Designing an antibody against a DUF4325 domain protein

The target is a DUF4325 domain-containing protein from Pseudomonadota, and the sequence used here may be a single domain of it.

Target sequence: MAVQKVLNIAKDFSRYPAGRVVTDGPYSGQGFREEFLVPAMEAGEKFTIDLDGTRGYGSSFLEEAFGGLVREGYSSEKILSLLTFQTNDESLIIEIREYIKDA

The site centers on a helical stretch of the target, where acidic Glu34, Glu35 and Glu42 lie among nonpolar Phe36, Val38, Pro39 and Ala40. Nearby are Lys11, Asp12 and the strand residues Val6, Leu7 and Phe47.

The binder is an antibody Fv with a heavy chain (HC) and a light chain (LC), each numbered sequentially. Its residues carry a chain label, and unlabelled residues belong to the target. Nothing here was made or measured: all structures and outcomes are computed. Each design is built on and compared with the working design, the best so far.

Starting design: VH: QVQLVQSGGGVVQPGRSLKLSCLASGYNFTKYSMNWVKQRPGRGLEWIGRIIVSSGLIHYNQDFKDRFTISRDKSKNTLYLQMNSLRPEDTAVYYCARTAIRYLGDWGQGTLVTVSS VL: DIQMTQSPSTLSASVGDRVTITCKASENIDSSLSWYQQKPGKAPKLLIYGASSLQTGVPSRFSGSGSGTDFTLTISSLQPDDFATYYCGQFSGLPTTFGQGTKVEVK

Computed backbone of the complex, before any changes:
Amino acid sequence: MAVQKVLNIAKDFSRYPAGRVVTDGPYSGQGFREEFLVPAMEAGEKFTIDLDGTRGYGSSFLEEAFGGLVREGYSSEKILSLLTFQTNDESLIIEIREYIKDA
Amino acid sequence: QVQLVQSGGGVVQPGRSLKLSCLASGYNFTKYSMNWVKQRPGRGLEWIGRIIVSSGLIHYNQDFKDRFTISRDKSKNTLYLQMNSLRPEDTAVYYCARTAIRYLGDWGQGTLVTVSS
Amino acid sequence: DIQMTQSPSTLSASVGDRVTITCKASENIDSSLSWYQQKPGKAPKLLIYGASSLQTGVPSRFSGSGSGTDFTLTISSLQPDDFATYYCGQFSGLPTTFGQGTKVEVK
């Protein structure tokens, strides 16, 4: 039985993710994308992104983190084949998937 | 094939500075974060810090933040460690290492720094 | 800081023995634990990531298990090449921290 890897944003990155780009602060969407998501795409490994435990997410954070992967050159199909999401707030999953599809 | 080739070590007197280099090849340097790790003779591993190569954002171990600076040159595929105000307890082998996602998957060969009067 | 404690500090073993090394985290780190092997004069080498995933090129006699705070590295049948020092490392929190090491030496 294979154990799928989990990236917990609150634990592994910040309880207070905020901002779009790295000049907005140390825990921006760009920062999360570059430190965790880009290496995951390059490795081709499947991950579950656990969204629970933070004080919340701004849309600019989520769009830059996940929509930014498309702008980095990864297809929406590849992104969605490698990333799955876990959260008590399923509206976040819908929002994130829209950013990936619309970017 | 990932290679991390280190240079810049040596014997220096207390109070002096030294800059270590780590040349990366075999992968896209800007797609990963890079780390420095200290190992004193006969001792375990101590993490110094990590730099996200693309943005230059750095996470430091607070024990090192005042005297050590991590940097990189994206055009030269090179990671640096600037060590200032060196003390005898800084005598160690220093490793550079590439972060995969949540582990140090590739390591340089290590650079010995000796701080001795 | 998350403290990582390895047991034992030193282990004497013979070729063919089953070797077990433990690593305990001071707080829950889920599966964010890796194991490294280091031989004298050499850089550490990744063996196990994500607590239980075997790195490419690492012999199948190595295995990892555990989650939360308690983790184990097992060598099912010790080979001459396996006499080395082993470290665990956690990547759940900052700063990244390592166990103090377990030296596996010839009995």
């Amino acid at each position: 039985m294979a154990v799928q890897k989990v990236l917990n944003i609150a634990k592994d990155f910040s309880r207070y993710p905020a901002g779009r780009v790295v000049t907005d602060g140390p825990y921006s969407g760009q920062g999360f994308r570059e430190e965790f998501l880009v290496p995951a795409m390059e490795a081709g490994e499947k991950f579950t992104i656990d969204l629970d435990g933070t004080r919340g997410y701004g849309s600019s954070f989520l769009e830059e983190a996940f929509g930014g992967l498309v702008r980095e050159g990864y297809s929406s199909e590849k992104i969605l084949s490698l990333l799955t999401f876990q959260t008590n707030d399923e509206s976040l999953i819908i929002e994130i998937r829209e950013y990936i599809k619309d970017a | 094939q990932v290679q991390l080739v280190q240079s810049g070590g040596g014997v220096v007197q207390p109070g002096r500075s030294l800059k270590l280099s780590c040349l990366a090849s075999g992968y896209n340097f800007t797609k990963y974060s890079m780390n420095w790790v200290k190992q004193r003779p006969g001792r375990g591993l101590e993490w110094i810090g990590r730099i996200i190569v693309s943005s230059g954002l750095i996470h430091y171990n607070q024990d090192f933040k005042d005297r050590f600076t991590i940097s990189r040159d994206k055009s030269k595929n090179t990671l640096y460690l600037q060590m200032n105000s060196l003390r005898p307890e800084d005598t160690a082998v220093y490793y550079c290492a590439r972060t995969a996602i949540r582990y140090l998957g590739d390591w340089g060969q290590g650079t010995l720094v000796t701080v001795s009067s | 800081d998350i403290q990582m404690t390895q047991s034992p500090s030193t282990l004497s073993a013979s070729v063919g023995d089953r070797v077990t090394i433990t690593c305990k985290a001071s707080e829950n780190i889920d599966s964010s634990l890796s194991w490294y092997q280091q031989k004298p004069g050499k850089a550490p080498k990744l063996l196990i990531y994500g607590a239980s995933s075997l790195q490419t090129g690492v012999p199948s006699r190595f295995s990892g298990s555990g989650s939360g705070t308690d983790f184990t590295l097992t060598i099912s049948s010790l080979q001459p090449d396996d006499f080395a020092t082993y470290y665990c490392g956690q990547f759940s929190g900052l700063p990244t921290t390592f166990g103090q090491g377990t030296k596996v030496e010839v009995k």

1. Swapping HC Ser54 to Arg in CDR-H2 leaves predicted affinity about the same. Serine hydrogen-bonds to Glu34, while arginine rests against it and reaches Glu72 for a salt bridge. Elsewhere, LC Asp30 stops packing on Lys11. The new charge pair may only repay what is lost.

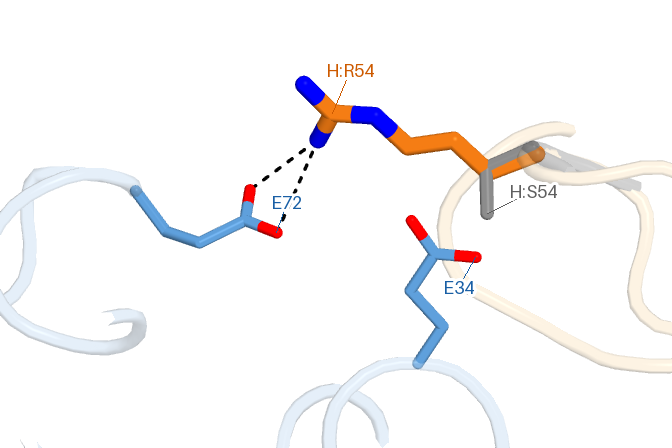
HC Ser54 to Arg near Glu34 and Glu72, with the old side chain gray, the new one orange and target residues blue. These views use one predicted model apiece and draw its polar contacts as dashes; the discussion ignores those that don't recur across predictions.

2. HC Lys31 to His in CDR-H1, with LC Ser92 to Ile in CDR-L3, comes out level in the prediction. Histidine keeps lysine's packing on Val38 and Glu42 and adds a hydrogen bond to Glu42. Isoleucine leans on Lys11, which serine only grazes. The added contacts bring no net benefit, so neither swap is kept.

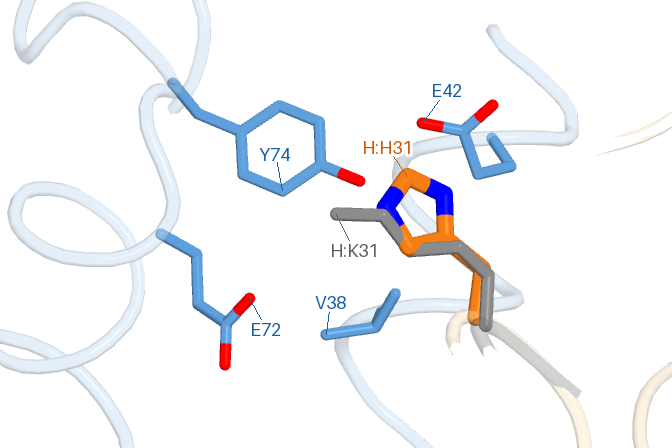
HC Lys31 to His, with Val38, Glu42, Glu72 and Tyr74.

3. With LC Ser53 to Gly in CDR-L2, the modelled interface holds steady. Serine brushes Lys5 and glycine brushes Val3, suggesting that this peripheral hydroxyl contributes little.

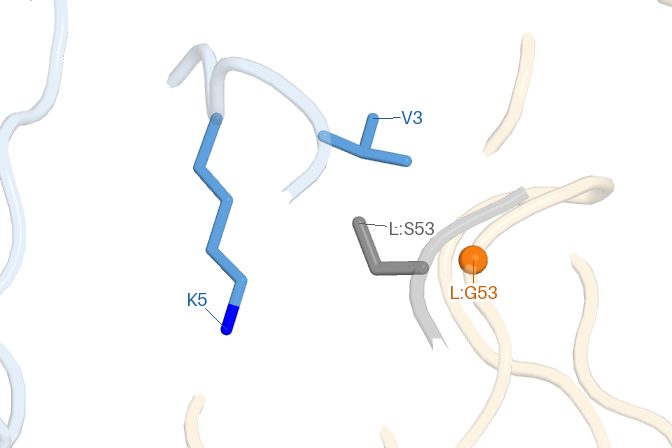
LC Ser53 to Gly, with Val3 and Lys5.

4. LC Tyr49 to Gly, a framework swap, brings a predicted loss. Tyrosine lies against Lys5, whereas glycine has no lasting contact with the target. An aromatic ring makes a good surface for lysine's long side chain, and removing it probably costs that support.

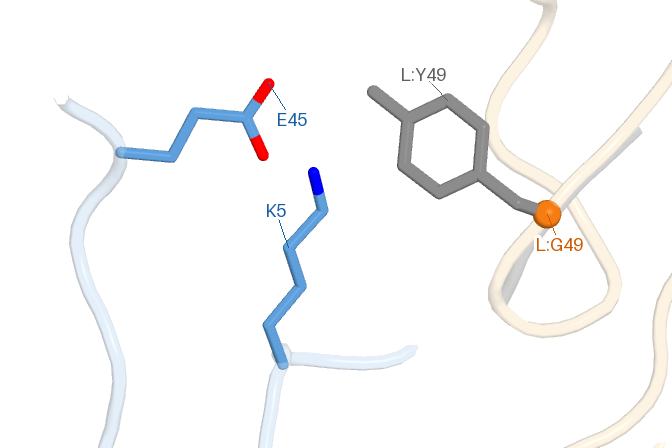
LC Tyr49 to Gly, with Lys5 and Glu45.

5. HC Lys31 to Glu, paired with HC Ile101 to Leu in CDR-H3, scores far below the working design. The originals cover Val38 and Glu42, and Pro39, Ala40 and Phe47, respectively, but the variant cannot be placed reliably. Glutamate could repel Glu42, or leucine's different branching could fit the nonpolar patch poorly. The pair cannot separate these possibilities.

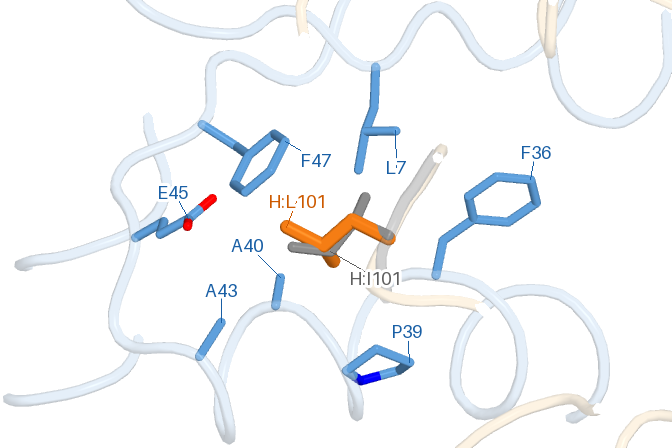
HC Ile101 to Leu, overlaid on the earlier design's pose, with Pro39, Ala40, Phe47 and neighbors.

6. Combining HC Tyr32 to Arg in CDR-H1 with LC Ser53 to Lys makes predicted affinity decrease sharply. No dependable binding geometry emerges. Tyrosine's ring sits on Pro39 and Glu42, and arginine may be a poor partner for the proline. A lysine at LC 53 could also repel Lys5, so either swap may be responsible.

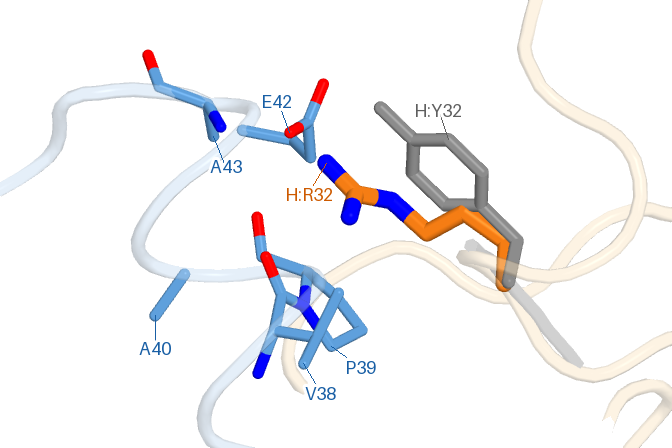
HC Tyr32 to Arg, overlaid on the earlier design's pose, with Pro39, Glu42 and neighbors.

7. HC Tyr32 to Phe alone makes no appreciable difference to the prediction. Phenylalanine covers Pro39 and Glu42 just as tyrosine does, which suggests that the ring does the work and the hydroxyl is optional.

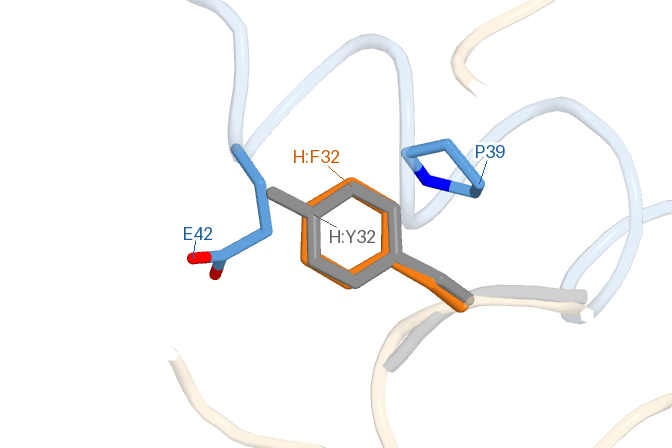
HC Tyr32 to Phe, with Pro39 and Glu42.

8. HC Ser54 to His scores alongside the working design. Histidine preserves the hydrogen bond to Glu34 and also packs against it. Serine, arginine and histidine all engage this glutamate and fare alike, so the position seems to accept polar side chains of quite different sizes.

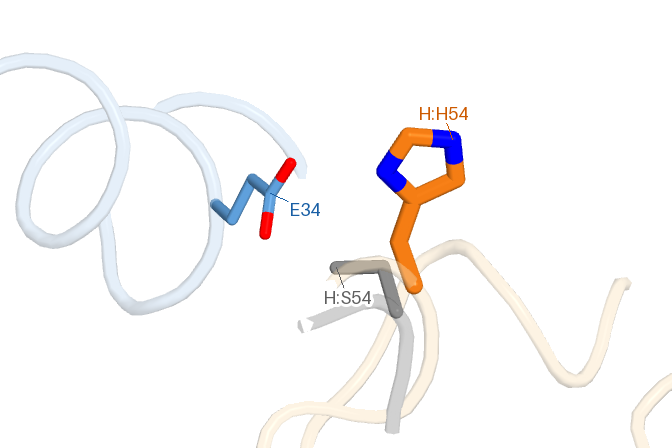
HC Ser54 to His, with Glu34.

9. When HC Tyr32 to Phe is joined by HC Ile52 to Asn in CDR-H2, the modelled interface deteriorates badly. The complex's arrangement becomes uncertain. Since phenylalanine alone is neutral, asparagine is the likely cause. Isoleucine rests on Glu34 and Glu35, probably using the carbon stems of their side chains, a role that suits a polar amide poorly.

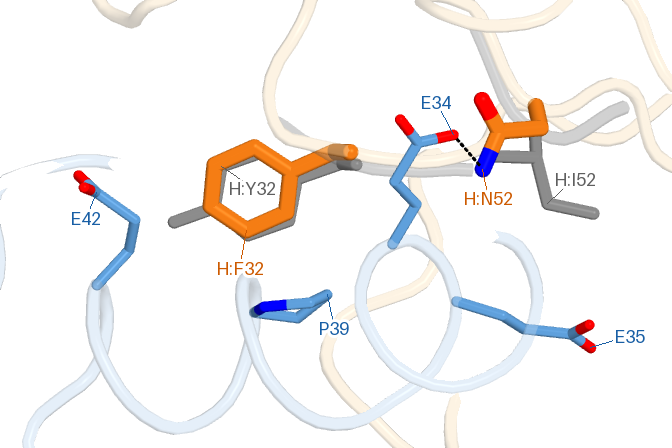
HC Tyr32 to Phe and HC Ile52 to Asn, with Glu34, Glu35, Pro39 and Glu42.

10. Predicted affinity is essentially unchanged by LC Asp30 to Ala in CDR-L1. Alanine gives up both the packing and the salt bridge with Lys11. That charge pair appears dispensable, perhaps because water competes well for both partners. The starting sequence remains the working design.

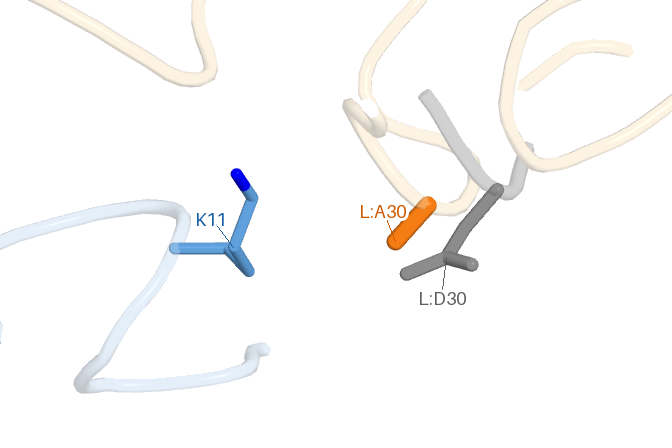
LC Asp30 to Ala, with Lys11.

11. HC Ile52 to Leu, together with LC Ser32 to Lys in CDR-L1, gives a large predicted gain. Leucine stays on Glu35 but trades Glu34 for Gly31, where the absence of a side chain may let it settle close to the helix. Serine has no persistent target contact, while lysine packs on Asp12 and forms a salt bridge with it. HC Ser54 also gains packing on Glu34, and LC Asp30 loses its packing on Lys11. Either swap or both could drive the gain, and both enter the working design.

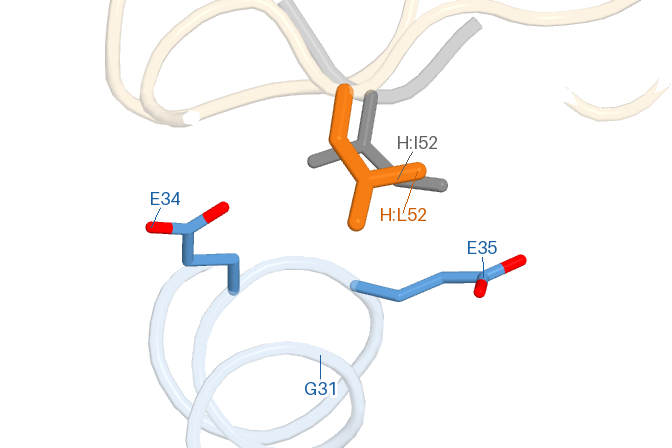
HC Ile52 to Leu, with Gly31, Glu34 and Glu35.

12. HC Ser54 to Gly comes out far behind in the prediction. Serine's hydrogen bond and packing with Glu34 dwindle to a glancing touch. HC Lys31 also leaves its bonds with Glu42 and Tyr74 for a salt bridge to Glu72, and HC Arg102 stops packing on Asp12. Given the earlier tolerance of arginine and histidine, HC 54 seems to need a side chain that engages Glu34, though glycine may also loosen the loop.

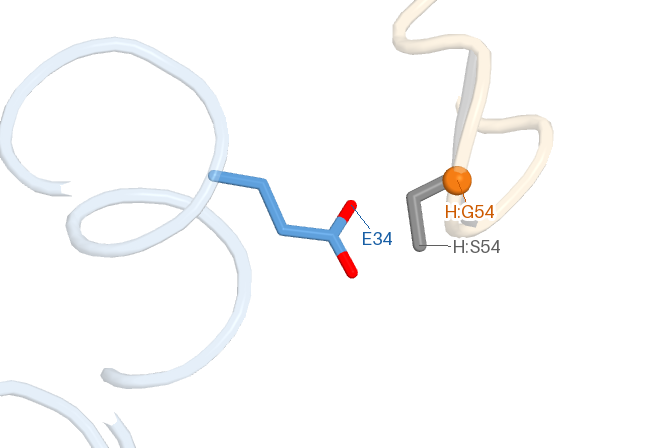
HC Ser54 to Gly, with Glu34.

13. Predicted affinity decreases with HC Leu57 to Val in CDR-H2 plus HC Ala100 to Asp in CDR-H3. Valine still meets Val22, and aspartate, like alanine, only skims Pro39. HC Ser54 loses its packing on Glu34. These small changes do not clearly explain the loss, though an extra negative charge may be unwelcome near this acidic surface.

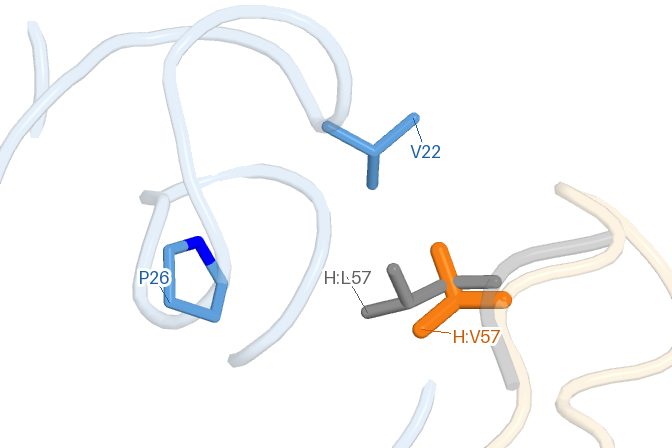
HC Leu57 to Val, with Val22 and Pro26.

14. The modelled interface improves with HC Arg102 to Leu in CDR-H3 and LC Ser92 to Ile. In the working design, arginine hydrogen-bonds to the backbone of Val3, Gln4 and Val6 and forms a salt bridge with Asp12. Leucine gives these up and packs on Asp12 and Phe36, while isoleucine turns a faint touch on Lys11 into packing on Lys11 and Asp12. Elsewhere, HC Leu57 reaches Pro26, LC Asp30 regains its packing on Lys11, and HC Lys31 shifts from Glu42 and Tyr74 to a salt bridge with Glu72. With LC Lys32 available to pair with Asp12, nonpolar cover may be worth more here than another positive charge. Neither swap is isolated, and both are carried forward.

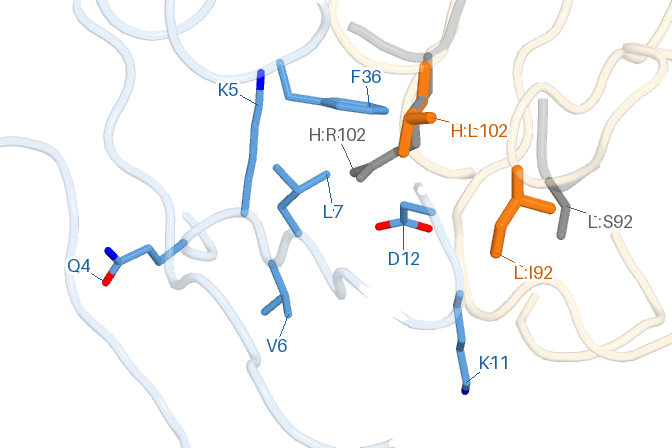
HC Arg102 to Leu and LC Ser92 to Ile, with Gln4, Val6, Lys11, Asp12, Phe36 and neighbors.

15. HC Arg50 to Asn in CDR-H2, with HC Leu102 to Val, produces a large predicted loss. Arginine's salt bridge to Glu35 disappears, and asparagine hardly reaches that residue. Valine only grazes Leu7 and Phe36, where leucine sits against Asp12 and Phe36. HC Ser54 gains a hydrogen bond to Glu34, but both replacements look too short, and their shares of the loss are unknown.

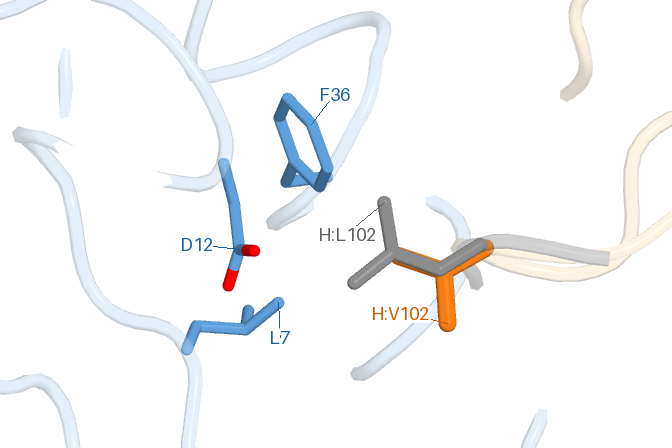
HC Leu102 to Val, with Leu7, Asp12 and Phe36.

16. LC Leu94 to Gly in CDR-L3 comes out ahead in the prediction and joins the working design. Leucine makes only marginal contact with Tyr27, and glycine makes none that lasts. The contacts do not explain the gain, though relief of crowding or a freer loop is possible.

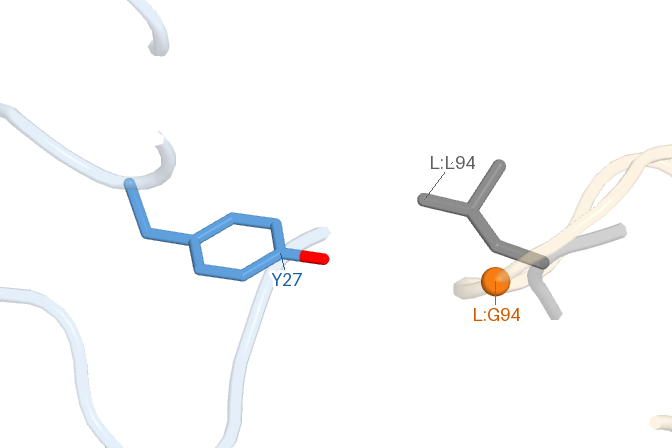
LC Leu94 to Gly, with Tyr27.

Design 16 is the best overall, scoring far above the start with a confidently predicted interface. It carries HC Ile52 to Leu, HC Arg102 to Leu, LC Ser32 to Lys, LC Ser92 to Ile and LC Leu94 to Gly.

Final design: VH: QVQLVQSGGGVVQPGRSLKLSCLASGYNFTKYSMNWVKQRPGRGLEWIGRILVSSGLIHYNQDFKDRFTISRDKSKNTLYLQMNSLRPEDTAVYYCARTAILYLGDWGQGTLVTVSS VL: DIQMTQSPSTLSASVGDRVTITCKASENIDSKLSWYQQKPGKAPKLLIYGASSLQTGVPSRFSGSGSGTDFTLTISSLQPDDFATYYCGQFIGGPTTFGQGTKVEVK

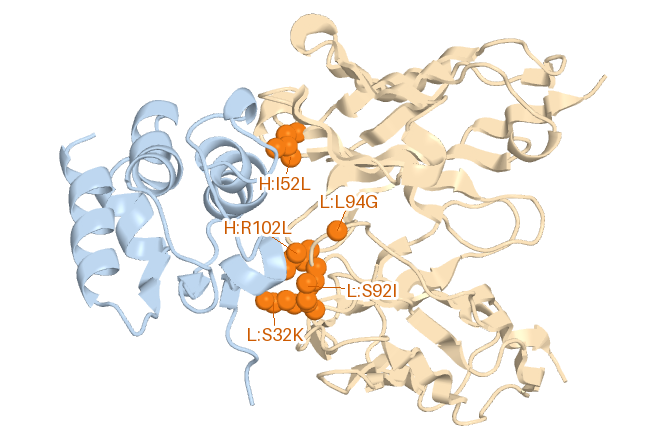
The final complex, with the target pale blue, the binder pale orange and side chains that differ from the start as orange spheres.

For this target, the predictions favor nonpolar packing bordered by partners for its acidic residues. The best model places HC Leu52 on Gly31 and Glu35, an aromatic ring at HC 32 on Pro39, HC Ile101 on Pro39, Ala40 and Phe47, and HC Leu102 on Asp12 and Phe36. HC Leu57 covers Val22 and Pro26, and LC Ile92 meets Lys11. Positive side chains at HC 31, HC 50 and LC 32 pair with Glu72, Glu35 and Asp12, respectively, while polar side chains at HC 54 and HC 55 engage Glu34. Glycine is favored over leucine at LC 94, and the LC Asp30 salt bridge looks optional.

The predictions argue against glycine at HC 54 or LC 49, and against asparagine at HC 52. More tentatively, because these swaps appear only in pairs, they disfavor acids at HC 31 or HC 100, arginine at HC 32, lysine at LC 53, leucine at HC 101, and shorter side chains at HC 50, HC 57 or HC 102.